Interviewer: The target is aspartate-semialdehyde dehydrogenase from an unclassified Erythrobacter, possibly just one domain of it: MATVAALGLALAACQPSDDPSAKESGAAQTDTGEAPEADAVTLRGDGLAAGAESFYFGAGRSEVEAGVTSALGEPTERGDNAECGAGPVQFTIYPGDLHLNFQDGKLVGWLVQDGNSSPTIRTAQGVGIGTPAQDAAARIDAKPVEGSTLDGEFAAAGDIGGFFRQAGGAKRVTGLYAGTNCFAR

The starting binder is a nanobody, numbered sequentially along its chain: QVQLQESGGGLVQAGGSLRLSCTASGRTPNPFRYGWFRQAPGKEREFVATVSRFSDNTDYADSVKGRFTISRDNAKNTVYLQMNSLKPEDTAVYYCAARLFPGSSPSEYYDYWGQGTQVTVSS

Co-folded model of the target and the binder:
């Protein structure tokens, strides 16, 4: 346990994974096995991971922020939104425009929405800001939400939502979210 | 969803001051962040200042730091730009912008824009 962070997991990197070199062919199971990058956030419909550490909705704010700060650096903004349609939230925003929502000291939602892509903030399937719509459809089953009052909204696998926008001649992901957010619908 | 209306532009002599106002209205008039941008003739639109609705977070372009101050009055859904020590190079159309959803960057990425107000600084 004690050495896992450095080497134990290196041992495990937990299995030398397929990321590499190996061109993996096939769509078969690609067990990359590669440990998550320490400076990455993996977006999930039920929470997120900061580096190798997973946080589900309901996780304590201080632990979530410690993990995300370790991965992304110091937050750029904290505040309180008493005008939130889902009830009052406290929020913390990190580099890469990752916005975390907390209620009663617990993580309840996240949103990323920026015109600049961040290669270290993505779903497990590699979808992030700037991903072409066809790739998001293929990788996370992103489908437009008919009748949405939010322009460009899509729903994706795993209870992830997001937004498409025309940018640079193509439709691209300009936002991703999960859990409790303060959208006005 | 949000309409932005600027006011307060005009002609002023170098060294003078102006205060611009921008009022948000419409279906969701409480954007997460406000911004001011400007565009001089023949130039690209450039960032001037930004402020969060829900924190004291502000940021300014280097060219205006110390001379311009952004502020907001959430009860009136209004953002202000106090411009002091104006220079001829501040001459531009000034645009109010709003971002409905969170983001930390003074980024190029705002969802709604006003029609702009002309500021002319004579030498």
């Amino acid at each position: 346990m004690a050495t896992v962070a450095a080497l134990g997991l290196a041992l495990a990197a937990c299995q030398p994974s397929d990321d590499p070199s190996a061109k993996e062919s096939g769509a078969a199971q690609t067990d990359t096995g590669e440990a998550p990058e320490a400076d990455a956030v993996t977006l999930r419909g039920d929470g997120l991971a900061a580096g190798a550490e997973s946080f589900y909705f309901g996780a304590g704010r201080s632990e979530v922020e410690a993990g995300v700060t370790s991965a992304l650096g110091e937050p750029t903004e904290r505040g309180d939104n008493a005008e939130c349609g889902a009830g009052p939230v406290q929020f913390t925003i990190y580099p890469g425009d990752l916005h975390l929502n907390f209620q009663d000291g617990k993580l309840v939602g996240w949103l990323v929405q920026d015109g600049n892509s961040s290669p270290t903030i993505r779903t497990a399937q590699g979808v992030g800001i700037g991903t072409p719509a066809q790739d998001a459809a293929a990788r996370i089953d992103a489908k437009p939400v008919e009748g949405s009052t939010l322009d460009g909204e899509f729903a994706a696998a795993g209870d992830i939502g997001g937004f498409f926008r025309q940018a640079g001649g193509a439709k691209r992901v300009t936002g991703l979210y999960a859990g409790t957010n303060c959208f006005a619908r | 969803q949000v309409q932005l209306q600027e006011s307060g532009g005009g002609l002023v002599q170098a060294g003078g001051s102006l205060r611009l106002s921008c009022t948000a209205s419409g279906r969701t008039p409480n954007p997460f962040r406000y911004g001011w941008f400007r565009q001089a003739p023949g130039k690209e639109r450039e960032f001037v200042a930004t402020v969060s609705r829900f924190s004291d977070n502000t940021d300014y372009a280097d060219s205006v730091k110390g001379r311009f101050t952004i502020s907001r009055d959430n009860a009136k859904n209004t953002v202000y730009l106090q411009m002091n020590s104006l220079k001829p190079e501040d001459t531009a159309v000034y645009y109010c912008a709003a971002r409905l959803f969170p983001g930390s960057s003074p980024s190029e990425y705002y969802d709604y824009w006003g029609q702009g107000t002309q500021v002319t600084v004579s030498s």

Where do they meet?

Designer: Mostly on target strands bearing Glu77, Phe91, Ile93 and His99, and loops bearing Glu83, Gln113 and Phe183. The binder's CDR1 and CDR2 loops gather around Glu77 and Phe91, while CDR3 reaches Gln113 and Phe183. All structures and binding changes here are computational predictions, not measurements.

Interviewer: In CDR1, Phe32 rests against target Phe91, Ile93 and His99. What does Phe32→Leu do?

Designer: The calculation strongly disfavors it, and no reliable pose emerges. Leucine is hydrophobic too, but this patch probably needs the broad, flat ring.

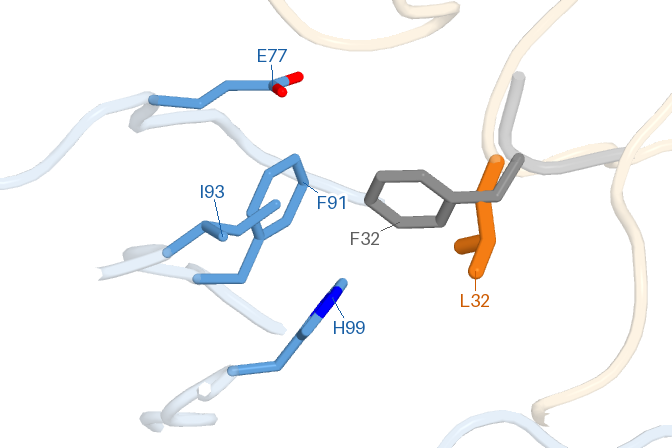
Phe32→Leu beside target Glu77, Phe91, Ile93 and His99, with the old side chain gray, the new one orange and target residues blue. The close-ups each come from a single predicted structure, whose polar contacts are dashed; some don't hold up in repeat predictions, and the text doesn't count them.

Interviewer: And Pro31→Ile, where the proline has no lasting target contact?

Designer: That is favored and becomes the working design. Isoleucine makes no lasting contact either, but the pose shifts. Binder Asn30 and the Leu100 backbone gain hydrogen bonds to target Ala184 and Gln113, respectively, while Thr28 and Pro102 lose packing. Removing proline may let the loop settle differently.

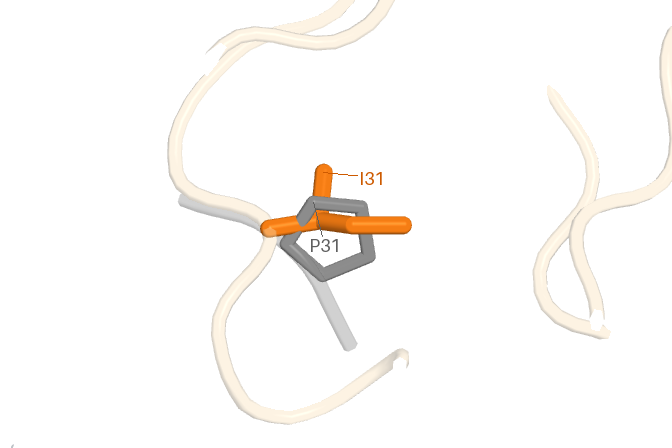
Pro31→Ile, with no target residue near enough to draw.

Interviewer: Asn57 in CDR2 hydrogen-bonds to the backbone of target Thr76 and lies against Glu77. What about Asn57→His?

Designer: It is heavily disfavored, with no dependable pose. The rigid ring may fit poorly against that strand.

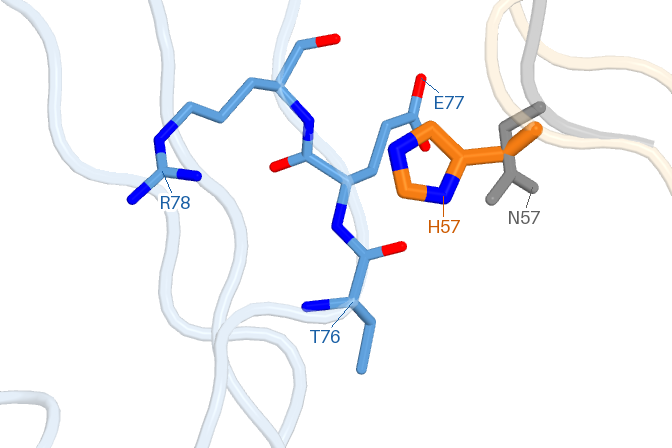
Asn57→His laid onto the earlier pose, near target Thr76, Glu77 and Arg78.

Interviewer: Ser52, also in CDR2, hydrogen-bonds to target Glu77. How does Ser52→Tyr fare?

Designer: The calculation comes down hard against it. Tyrosine contacts Glu77 and Ile93, but the serine's hydrogen bond goes, as does binder Arg33's salt bridge to Glu77. The ring probably crowds the polar groups around that carboxylate.

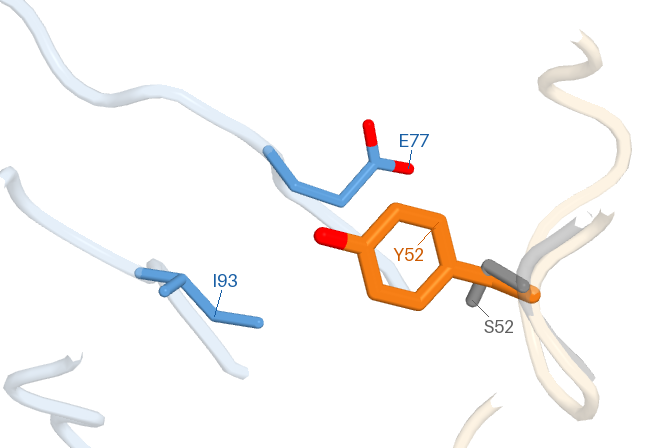
Ser52→Tyr with target Glu77 and Ile93.

Interviewer: Take Phe32→His + Arg33→Ile, changing both the ring on target Phe91, Ile93 and His99 and that salt bridge.

Designer: This candidate is strongly disfavored. His32 hydrogen-bonds to Glu77 instead of covering the patch, and Ile33 finds no steady partner. Both losses could matter, and their effects can't be separated.

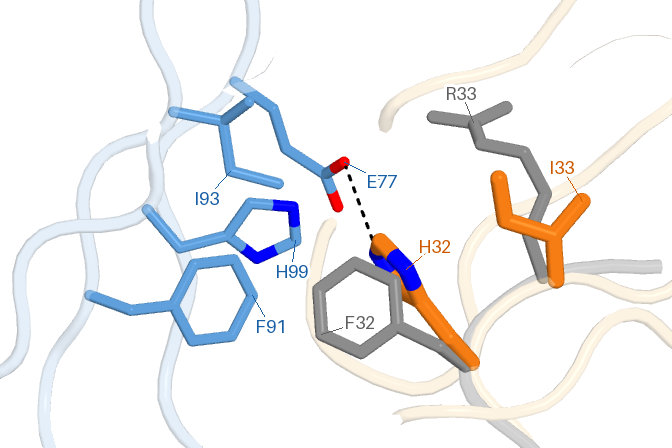
Phe32→His + Arg33→Ile with target Glu77, Phe91, Ile93 and His99.

Interviewer: Back to Asn57, beside target Thr76 and Glu77. What about Asn57→Lys?

Designer: The calculation favors it, so it joins the working design. Lysine lies along Glu77 without the bond to Thr76, so that bond seems dispensable. A flexible, positive chain may suit this acidic spot better than histidine's ring, although no salt bridge appears.

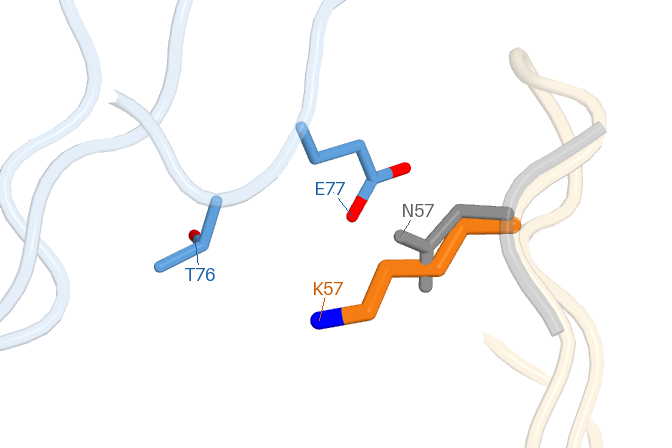
Asn57→Lys with target Thr76 and Glu77.

Interviewer: Ser104 in CDR3 only grazes target Arg165 and Thr174. What happens with Ser104→Gly?

Designer: The calculation is indifferent, and serine stays. Glycine brushes the same residues plus Gln113, suggesting that the serine side chain contributes little.

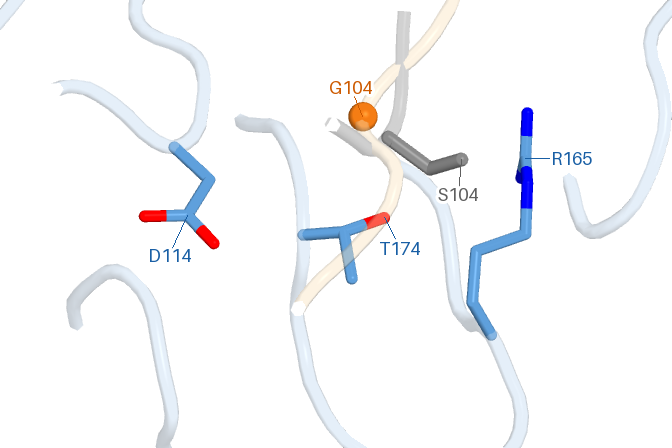
Ser104→Gly with target Asp114, Arg165 and Thr174.

Interviewer: In CDR2, Ser55 touches and hydrogen-bonds to target Glu77. And Ser55→Thr?

Designer: It is sharply disfavored. Threonine keeps the bond and reaches Phe91, but binder Phe54 loses its backbone hydrogen bond with target Asp80 and its contact with Glu83. The extra methyl probably nudges that neighbor out of place.

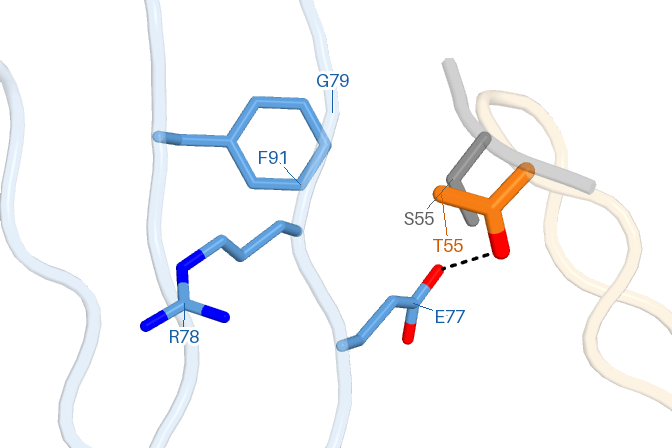
Ser55→Thr with target Glu77, Arg78, Gly79 and Phe91.

Interviewer: Phe101 in CDR3 leans on target Phe183. What does Phe101→Tyr bring?

Designer: It is favored and carried forward. Tyrosine nestles against target His99, Leu111, Cys182 and Phe183, and hydrogen-bonds to target Asn101 and Asn181. The hydroxyl likely anchors the ring in a hydrophobic site with polar partners nearby.

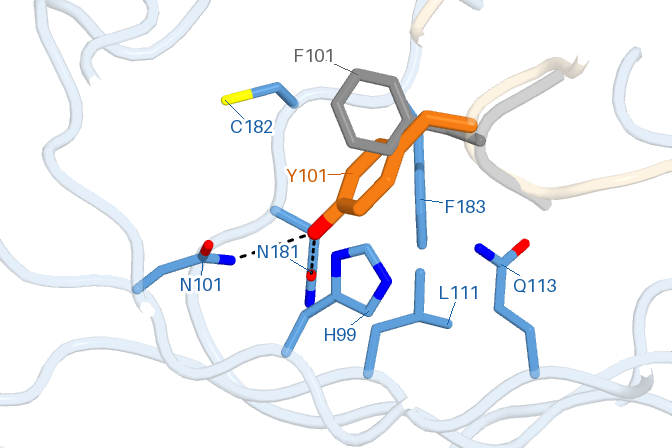
Phe101→Tyr among target His99, Asn101, Leu111, Asn181 and Phe183.

Interviewer: What about Ser105→Gly + Glu108→Asp, at CDR3 positions that currently lack steady target contacts?

Designer: The calculation favors the pair, and both enter the working design. Gly105 just skims target Gln113 and Arg165, while Asp108 stays uninvolved. Binder Arg99 now hydrogen-bonds to Gln113, and Ser107 meets target Asp97 and bonds to Asp114, though Gly103 and Pro106 lose hold of Arg165. The loop probably rearranges, but neither substitution can be credited alone.

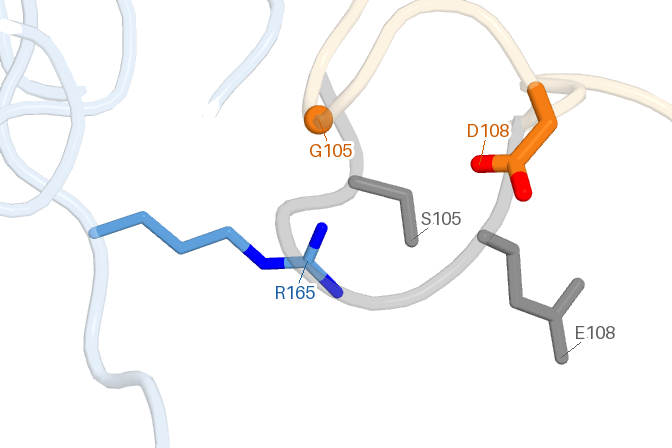
Ser105→Gly + Glu108→Asp with target Arg165.

Interviewer: Phe54 in CDR2 contacts target Asp80, Asn81, Glu83 and Phe91, and its backbone bonds with Asp80's. How about Phe54→Asn?

Designer: That is strongly disfavored. The binder adopts a different pose, in which asparagine has no stable contact. The large ring probably helps seat CDR2.

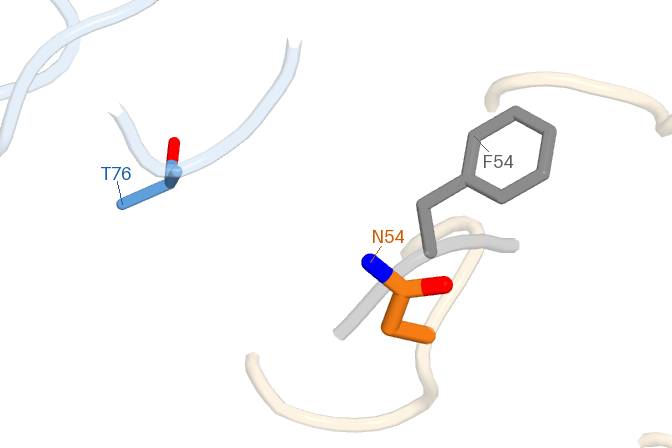
Phe54→Asn near target Thr76, with the old binder laid onto the new pose.

Interviewer: Ser52 and Ser55 each hydrogen-bond to target Glu77. What of Ser52→Thr + Ser55→Ala?

Designer: The calculation weighs heavily against them and yields no trustworthy pose. Alanine removes a hydroxyl and threonine adds bulk; either could upset the arrangement around Glu77.

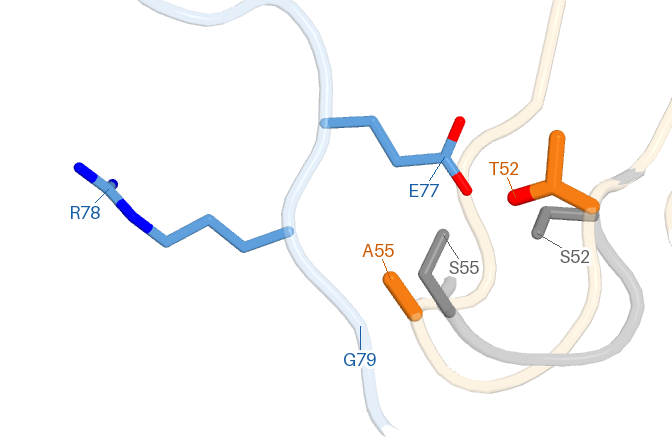
Ser52→Thr + Ser55→Ala laid onto the earlier pose, near target Glu77, Arg78 and Gly79.

Interviewer: Ser104 now bonds to target Arg165 through its backbone. And Ser104→Ala?

Designer: It is neither favored nor disfavored, so serine remains. Alanine rests against Arg165, and binder Arg99 gains a salt bridge to target Asp97 without net benefit. As with glycine, the hydroxyl seems unnecessary.

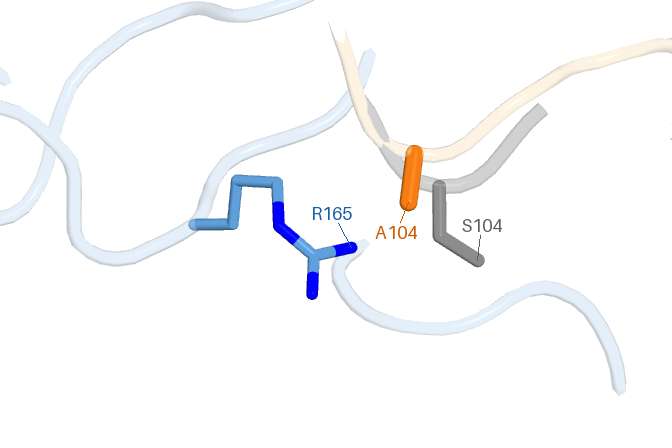
Ser104→Ala with target Arg165.

Interviewer: The binder's Arg99 in CDR3 hydrogen-bonds to target Gln113. What does Arg99→His do?

Designer: The calculation disfavors it. Histidine makes no steady contact, and binder Ser107 loses target Asp97 and Asp114. Arginine's reach may help hold this loop in position.

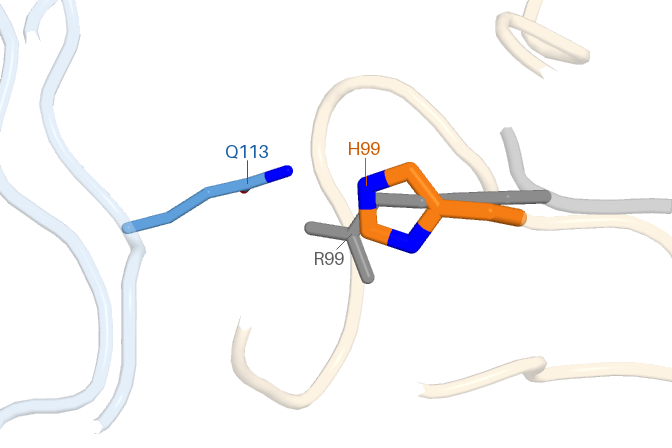
Arg99→His with target Gln113.

Interviewer: Consider Ser55→Asn, again at the serine bonded to target Glu77.

Designer: It is disfavored, though less than threonine. Asparagine keeps that bond and adds one to target Arg78's backbone, yet binder Phe54 again loses Glu83. Anything larger than serine may disturb the neighboring ring.

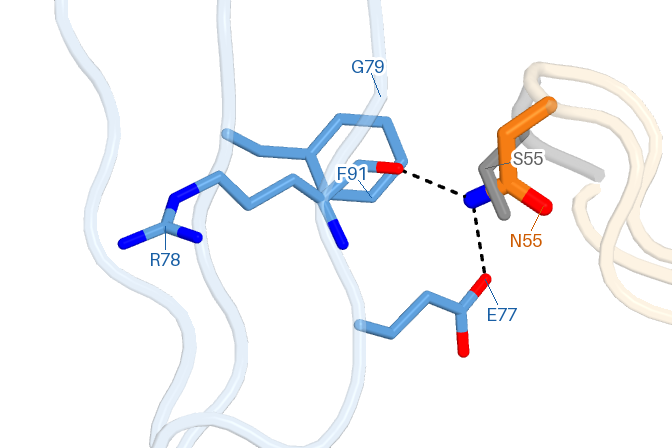
Ser55→Asn with target Glu77, Arg78, Gly79 and Phe91.

Interviewer: Which design comes out best overall?

Designer: The one carrying Pro31→Ile + Asn57→Lys + Phe101→Tyr + Ser105→Gly + Glu108→Asp. It is strongly favored over the start, with a confidently predicted interface: QVQLQESGGGLVQAGGSLRLSCTASGRTPNIFRYGWFRQAPGKEREFVATVSRFSDKTDYADSVKGRFTISRDNAKNTVYLQMNSLKPEDTAVYYCAARLYPGSGPSDYYDYWGQGTQVTVSS

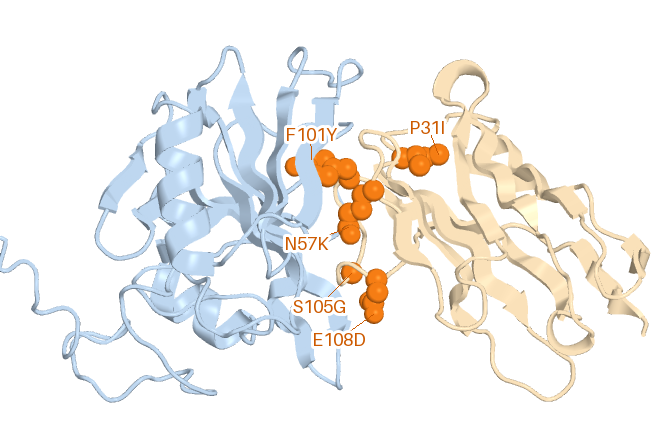
The final complex, with the target pale blue, the binder pale orange and side chains that differ from the start as orange spheres.

Interviewer: So what does this target want from a binder?

Designer: The predictions favor phenylalanines at binder positions 32 and 54, around target Phe91, and tyrosine at 101 for both packing and hydrogen bonding. Target Glu77 is best served by Arg33 and small serines at 52 and 55, with Lys57 alongside. In CDR3, they prefer arginine at 99, reaching target Gln113, while 104 accepts serine, glycine or alanine. Ile31 and the Gly105–Asp108 pair seem to help indirectly, through loop shape.

They argue against shrinking the aromatic anchors, enlarging the serines beside Glu77, or placing histidine at 57 or 99. A new contact seems to be a poor bargain when it displaces a neighbor's.